# Designing a nanobody against a bacterial DUF1579 domain-containing protein

Target, a DUF1579 domain-containing protein: MEIMNLSSSLAGHWRGTYRLILNWLPDPDFISDSDLSVKSVANGKFLVLDYDWQHEGASQDGLLLIGNVNKAQELTASWVDSWGMSGKIMNCNGTISQDGYISLLGAYEVPDHPDWGWRTEIHCPTADTLKITMYNISPEGEESLAVDSSYTRVNRTNDELTPEK

Starting nanobody, numbered sequentially rather than by an antibody scheme: QVQLQESGGGLVQAGGSLRLSCAASGTTIVNKDSGWYRQAPGKEREFVAAILFDGGTYYADSVKGRFTISRDNAKNTVYLQMNSLKPEDTAVYYCAVPKSTMSSTADLFYWGQGTQVTVSS

Folding the sequences together gives this model.
């Protein structure tokens, strides 16, 4: 079966929620509004996902660059976020399933500890909905959900909410 | 090398107050989450309080309303003000700081050596 065109499925503007999960707290869920912009760049070879969120009123943002999106092949990616990674870039490798699920696997350093894994999953349950989930992976392979974001596509027509320049 | 050093523990009568301090070196706590945990003899270490880098505070139900976490950025120190102490608050109290903002569990914390709090009836 043919793989779905990532650019046409993902490109556009999205609005929704970003849910950060800190399981070491008694109320672990931190939910904020999030805007996500997805652009096709470098002649369709890459997608750029550019999103914002908030934590306790402080503005946060992140960027995910995904490569090889014009091929039904192994994906590459780089991820940064103002909260996560503390100024370091996470490099990831991944795949896309026949039904359009993107799965990206990276790692991060922990001082005086083996590296931990980090898995990012992206899919569209419908043409106008998009989910991003991220998982912490212990060196032993245990996974726990760390981020759970859900978006609805923003209408691109003559809406009074057009972006300012 | 990150080091966390707790102080301010001791023996106090029920209903009394103590203020614990945790001085950090080798890292700053201004832009980091910090917390307090405690461990009574024969029990697992349990969450007490946290202050996140943006100033949000969180408490275990058993201490809410009696304990207050705060920090002094100039001294690179986090505090736990403990009021209306009860015998069940008797424990070793540990300061904790996540090693990474990616840490979503307590498995990835720096820990202090602990300070004993004993509340007599």
């Amino acid at each position: 079966m043919e793989i779905m065109n990532l650019s046409s499925s993902l490109a556009g503007h999205w609005r929704g929620t970003y849910r950060l999960i800190l399981n070491w707290l008694p109320d672990p869920d931190f939910i904020s509004d999030s805007d996500l912009s997805v652009k096709s760049v470098a002649n369709g070879k890459f997608l750029v996902l550019d999103y914002d969120w908030q934590h306790e009123g402080a503005s946060q943002d992140g960027l995910l660059l995904i490569g090889n999106v014009n091929k039904a092949q192994e994906l590459t990616a780089s991820w940064v976020d103002s909260w996560g990674m503390s100024g370091k870039i996470m490099n990831c490798n991944g795949t896309i399933s026949q039904d359009g699920y993107i799965s990206l696997l990276g790692a991060y350093e922990v001082p005086d500890h083996p590296d931990w894994g980090w898995r990012t999953e992206i899919h569209c349950p419908t043409a106008d909905t998009l989910k991003i989930t991220m998982y912490n992976i212990s060196p032993e392979g245990e996974e726990s959900l760390a981020v759970d974001s859900s978006y609805t596509r923003v209408n691109r027509t003559n809406d009074e909410l057009t972006p300012e320049k | 090398q990150v080091q966390l050093q707790e102080s301010g523990g001791g023996l106090v009568q029920a209903g009394g107050s103590l203020r614990l301090s945790c001085a950090a070196s080798g890292t700053t706590i201004v832009n980091k989450d910090s917390g307090w945990y405690r461990q009574a003899p024969g029990k697992e270490r349990e969450f007490v309080a946290a202050i996140l880098f943006d100033g949000g505070t969180y408490y275990a139900d058993s201490v809410k309303g009696r304990f207050t976490i705060s920090r002094d950025n100039a001294k690179n120190t986090v505090y736990l003000q403990m009021n209306s102490l009860k015998p069940e608050d008797t424990a070793v109290y540990y300061c904790a700081v996540p090693k990474s903002t990616m840490s979503s569990t307590a498995d990835l914390f720096y820990w202090g050596q602990g300070t004993q709090v004993t509340v007599s009836s």

All structures and outcomes here are computed predictions, not measurements.

1. Binder Thr101 to Gly, in CDR3, ranks lower than the starting design, which stays in place. The threonine lightly brushes target Trp83, Gly84, Met85 and Ser86, whereas glycine grazes only Gly84. Losing this light contact, or making the loop more flexible, may be the cost in this setting.

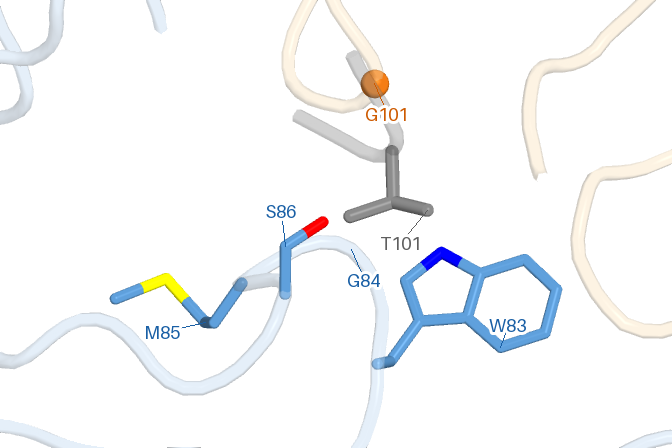
Thr101 to Gly, with the old side chain gray, the new residue orange, and target Trp83, Gly84, Met85 and Ser86 blue. In every panel, a dashed line is a polar contact in that particular model; the text goes by what most predictions agree on, which may be fewer bonds.

2. Binder Ser100 to Tyr, also in CDR3, ranks far lower and is dropped. The serine makes only faint contact with target Tyr108. The variant has no reliable predicted pose, so the idea that a bulky ring lacks room here remains a guess.

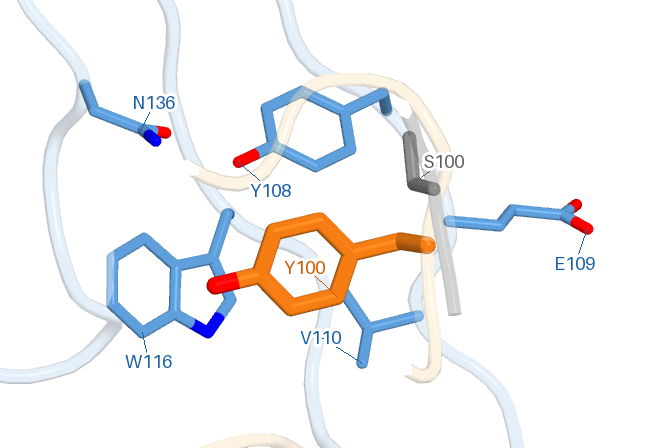
Ser100 to Tyr, with target Tyr108, Val110 and Trp116.

3. With CDR3 Ser104 to Thr, the binder ranks higher and becomes the best design so far. Both residues hydrogen-bond to target Asn136 and pair backbone to backbone with Asn23. Threonine gives up a backbone bond to target Trp24 but adds packing against Leu22 and Ala146. Its extra methyl group probably fills a small hydrophobic space while the hydroxyl stays available for bonding.

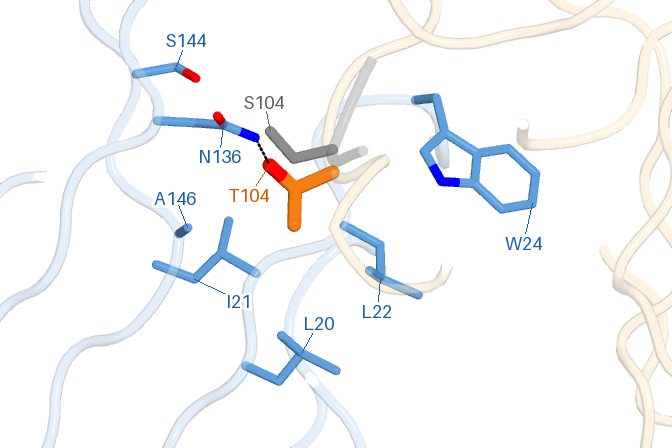
Ser104 to Thr, with target Leu22, Trp24, Asn136 and Ala146.

4. Binder Ser103 to Arg and Leu108 to Ile, both in CDR3, together rank lower than the best design so far. The backbone hydrogen bond from position 103 to target Trp24 disappears, and arginine merely skims Trp83. Isoleucine keeps target Trp116 but exchanges Val110 for His113. The binder also shifts on the target, and neither change can be blamed alone.

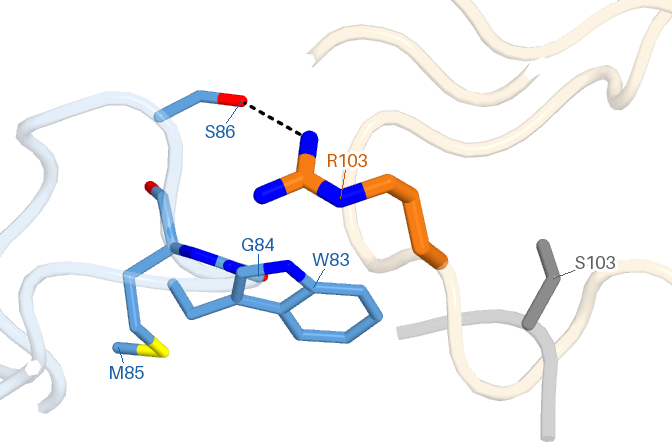
Ser103 to Arg, with target Trp83, Gly84, Met85 and Ser86.

5. Pairing Thr101 to Met with Asp107 to Leu in CDR3 leaves the rank about level, and neither is kept. Methionine lies against target Trp83 and Gly84 without threonine's hydrogen bonds to their backbones. Leucine retains contact with target Trp116 and removes a negative charge near Glu142. The lost bonds and the relieved repulsion may offset each other.

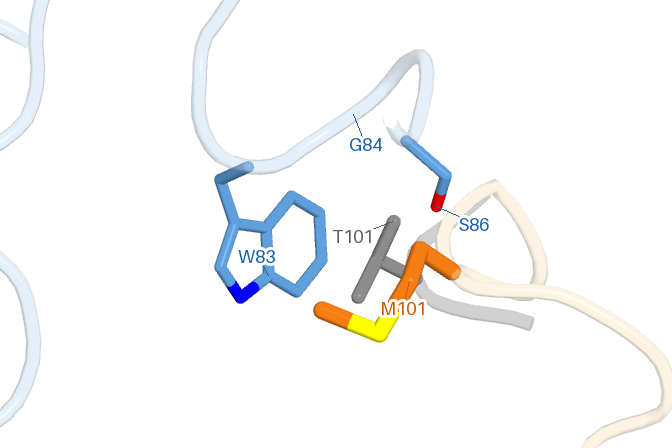
Thr101 to Met, with target Trp83, Gly84 and Ser86.

6. Binder Met102 to Trp, in CDR3, ranks lower. Methionine occupies a largely hydrophobic pocket formed by target Trp79, Gly84, Met85, Tyr108 and Trp118. Tryptophan keeps these contacts, reaches Met90 and hydrogen-bonds to the Gly84 backbone. The pocket contacts do not explain the drop, although a large, rigid ring may fit with some strain.

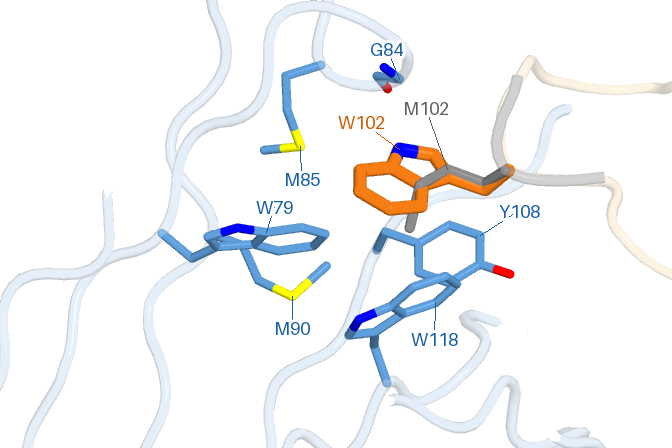
Met102 to Trp, with target Trp79, Met90, Tyr108 and Trp118.

7. This step combines Tyr59 to Val in CDR2 with Thr104 to Ile in CDR3, and it ranks lower. Position 59 loses only a glancing contact with target Pro26. Isoleucine rests against target Trp116 and Asn136, giving up the hydrogen bonds to Asn23 and Asn136 and the packing with Leu22 and Ala146. The missing hydroxyl is a plausible cause, but it is not tested separately.

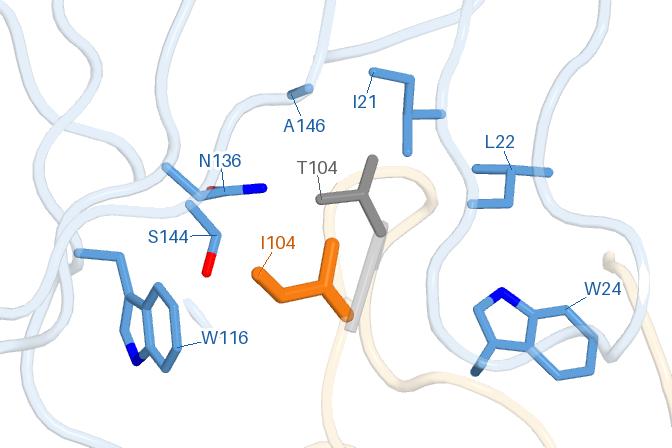
Thr104 to Ile, with target Leu22, Trp116, Asn136 and Ala146.

8. A binder carrying Thr101 to Leu and Leu108 to Met in CDR3 ranks lower. Leucine at 101 replaces hydrogen bonds to the target backbone with packing on Trp83, Gly84 and Ser86. Methionine at 108 stays on target Trp116 but moves from Val110 to the target's Tyr108. Either exchange could account for the loss.

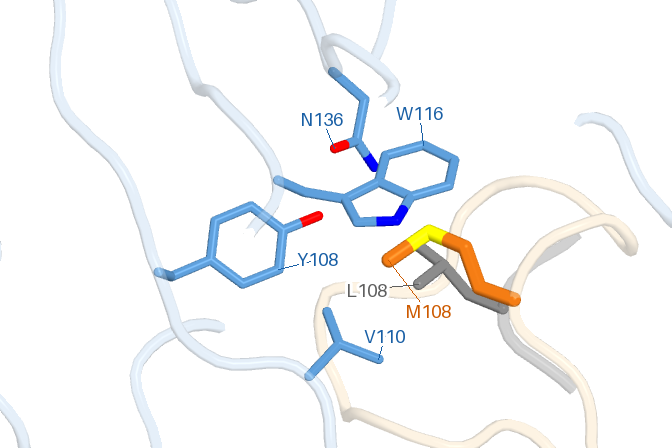
Binder Leu108 to Met, with target Tyr108, Val110 and Trp116.

9. Asp54 to Pro in CDR2 and Phe109 to Ile in CDR3 rank about the same as the best design so far and are not carried forward. Proline removes a like charge beside target Glu56 and gains contact with Ala58, but loses a backbone hydrogen bond to Glu56. Isoleucine still meets target Trp24, as phenylalanine does. Gains and losses appear to balance.

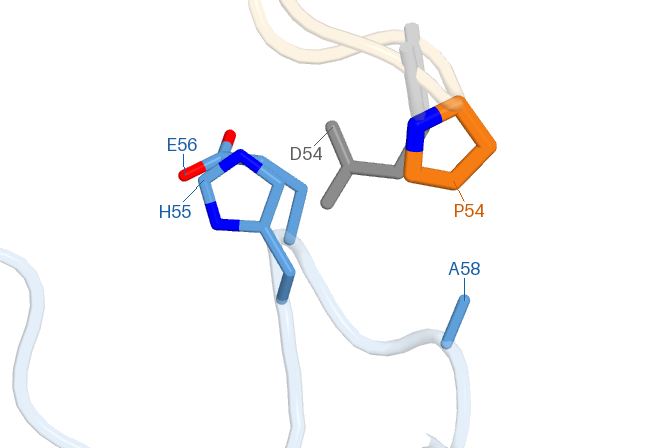
Asp54 to Pro, with the old binder laid onto the new pose beside target His55, Glu56 and Ala58.

10. Together, Thr101 to Gly and Met102 to Leu in CDR3 rank higher, and both are carried forward. Glycine forfeits the hydrogen bonds to target Trp83 and Gly84. Leucine keeps most of the pocket contacts and the backbone bond to target Asn136, touching Trp83 in place of Trp79. Since glycine alone ranks lower in step 1, leucine may supply the gain, or a more flexible neighbour may help it settle. Leucine is not tested alone, so the credit belongs to the pair.

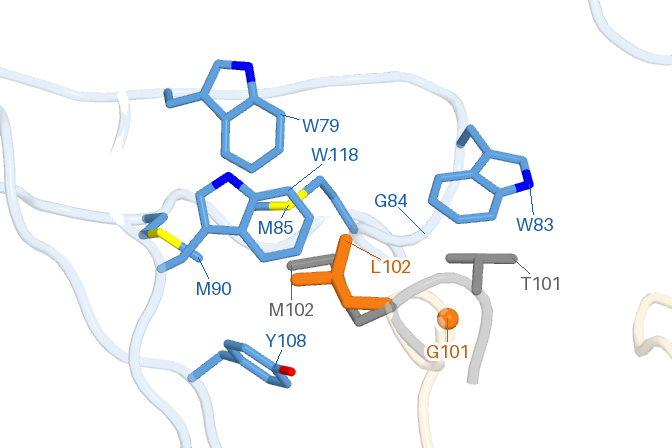
Met102 to Leu and Thr101 to Gly, with target Trp79, Trp83, Gly84, Tyr108 and Trp118.

11. Binder Leu108 to Ile, now on its own, ranks far lower. Leucine spans target Val110 and Trp116, while isoleucine reaches only Trp116. Elsewhere, binder Leu52 loses target Phe30 and Glu56. The two isomers are similarly hydrophobic, so shape is the likely issue: isoleucine branches closer to the backbone.

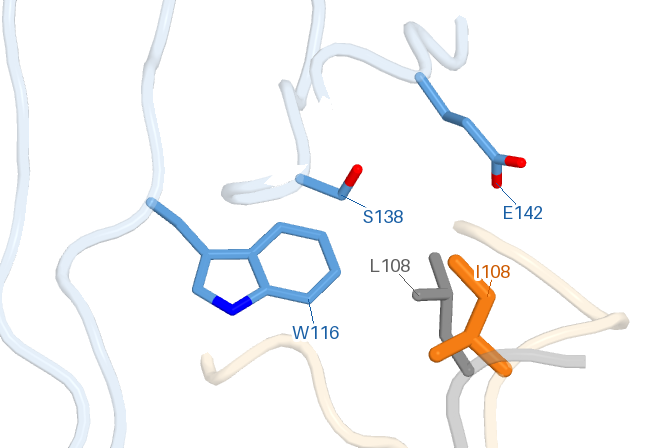
Leu108 to Ile, with the old binder laid onto the new pose beside target Trp116, Ser138 and Glu142.

12. With Leu102 to Asn and Phe109 to Tyr in CDR3, the design ranks far lower. Asparagine hydrogen-bonds to target Tyr108 and Asn136 but loses leucine's packing, and the binder moves. Tyrosine remains against target Trp24. Polar bonds are probably a poor substitute for filling the hydrophobic pocket, though the added hydroxyl at 109 may also contribute.

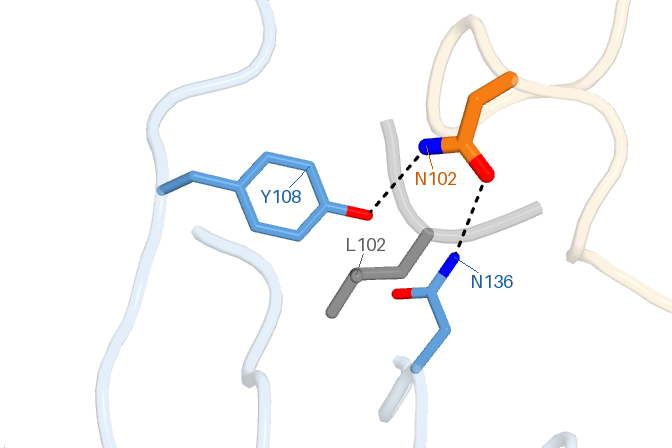
Leu102 to Asn, with the old binder laid onto the new pose beside target Tyr108 and Asn136.

13. Asp33 to Trp in CDR1, combined with Phe109 to Leu in CDR3, ranks far lower. Both original residues lie against target Trp24. The new tryptophan still does, but leucine hardly reaches it, and binder Ala50 loses it too. The pair seems to loosen the cradle around this target ring.

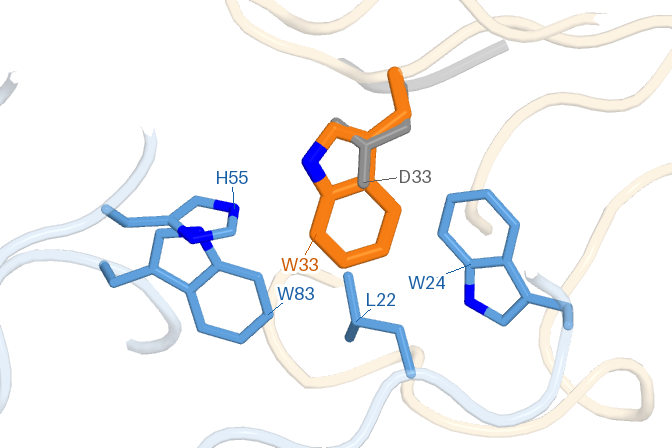
Asp33 to Trp, with target Leu22, Trp24, His55 and Trp83.

14. Asp54 to Asn in CDR2 and Ser100 to Thr in CDR3 rank higher, giving a new best design so far. Asparagine removes the negative charge next to target Glu56 and hydrogen-bonds to its backbone. Threonine packs against target Val110, where serine only grazes Tyr108. Binder Phe53 also gains target Glu56, Ala58 and Trp83. Charge relief and added packing may both help, but their shares are unknown.

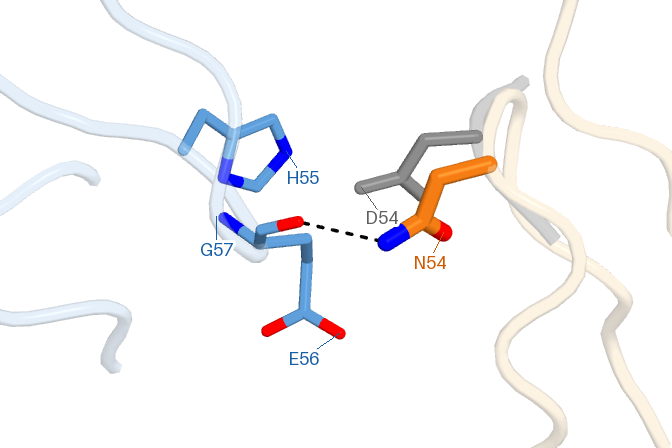
Asp54 to Asn, with target His55, Glu56 and Gly57.

15. Binder Phe53 to Tyr, in CDR2, leaves the rank essentially unchanged, so phenylalanine stays. Its ring contacts target His55, Glu56, Ala58 and Trp83. Tyrosine keeps only His55 but adds a hydrogen bond to that residue's backbone, which may make up for the narrower packing.

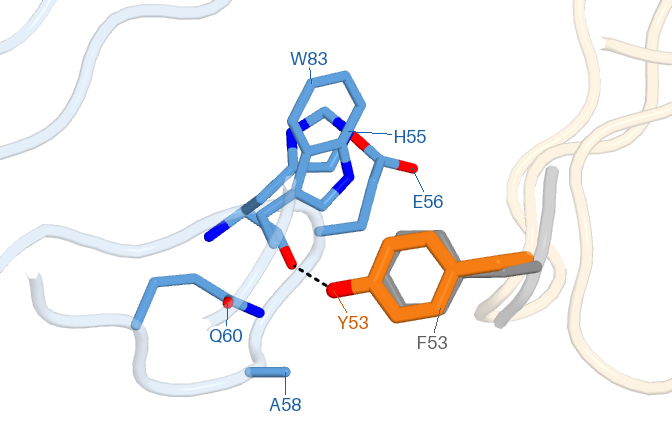
Phe53 to Tyr, with target His55, Glu56, Ala58 and Trp83.

16. The CDR3 changes Leu102 to Gly and Tyr110 to Ala rank far lower. Beforehand, leucine sits among target Trp79, Gly84, Tyr108 and Trp118, while tyrosine just brushes Pro111. The variant cannot be placed on the target with confidence. An emptied pocket is a likely explanation, but an effect of Ala110 cannot be excluded.

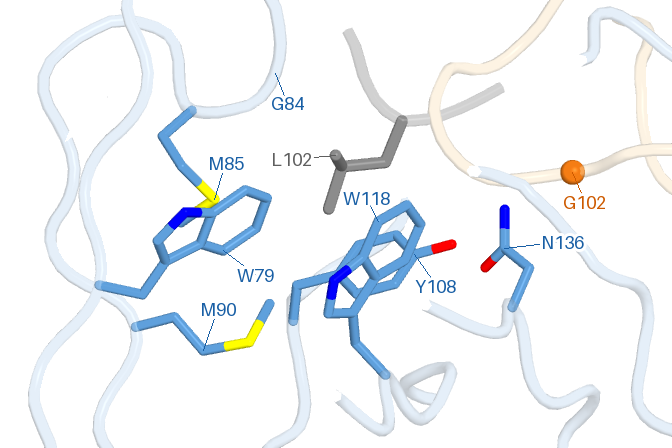
Leu102 to Gly, with the variant laid onto the earlier design's pose beside target Trp79, Tyr108 and Trp118.

17. A design with Phe53 to Ile in CDR2 and Thr104 to His in CDR3 ranks far lower. Isoleucine holds none of phenylalanine's target contacts steadily. Histidine adds packing with target Leu20, Leu22 and Trp118 but loses the hydrogen bond to Asn136, and binder Ser103 loses its bond to target Trp24. Either the missing aromatic ring or the disturbed hydrogen bonds could be responsible.

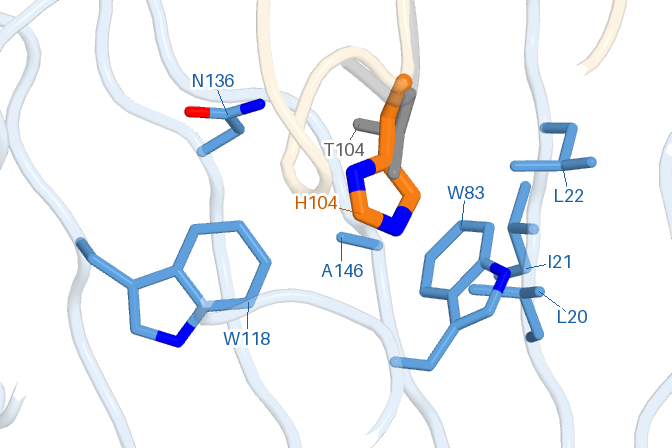
Thr104 to His, with target Leu20, Leu22, Trp118 and Asn136.

The overall best design comes from step 14 and carries Asp54 to Asn, Ser100 to Thr, Thr101 to Gly, Met102 to Leu and Ser104 to Thr. It ranks far higher than the start, and its interface is predicted with confidence.

Final sequence: QVQLQESGGGLVQAGGSLRLSCAASGTTIVNKDSGWYRQAPGKEREFVAAILFNGGTYYADSVKGRFTISRDNAKNTVYLQMNSLKPEDTAVYYCAVPKTGLSTTADLFYWGQGTQVTVSS

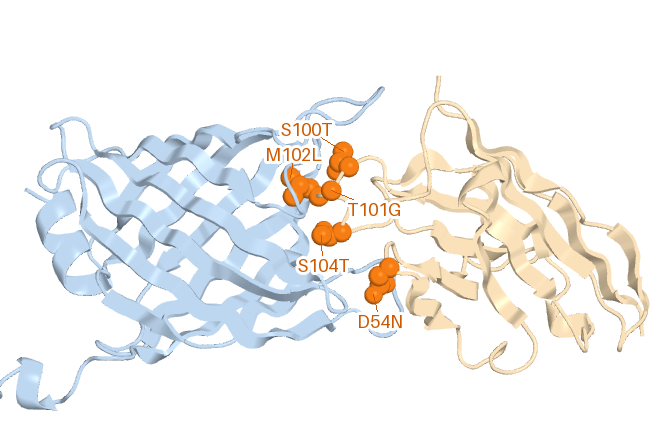
The final complex, with the target pale blue, the binder pale orange, and side chains that differ from the start as orange spheres.

For this target, the predictions favor a CDR3 with closely fitted side chains. Binder position 102 wants a medium-sized hydrophobic residue among target Trp79, Tyr108 and Trp118, with Leu102 beside Gly101 the best combination tried. Position 104 suits threonine, which both packs against target Ala146 and hydrogen-bonds to Asn136. Position 108 prefers leucine, bridging target Val110 and Trp116.

Around this core, the favored design surrounds target Trp24 with binder Asp33, Ala50, Leu52 and Phe109, supported by hydrogen bonds from Tyr37 and Ser103. It keeps an aromatic ring at 53, and combines neutral Asn54 near target Glu56 with Thr100 against target Val110.

The predictions disfavor tyrosine at binder position 100, tryptophan at 102 and isoleucine at 108. On the weaker evidence of paired changes, they also argue against a tiny or polar residue at 102, a residue at 104 that gives up the bond to target Asn136, and looser packing around target Trp24.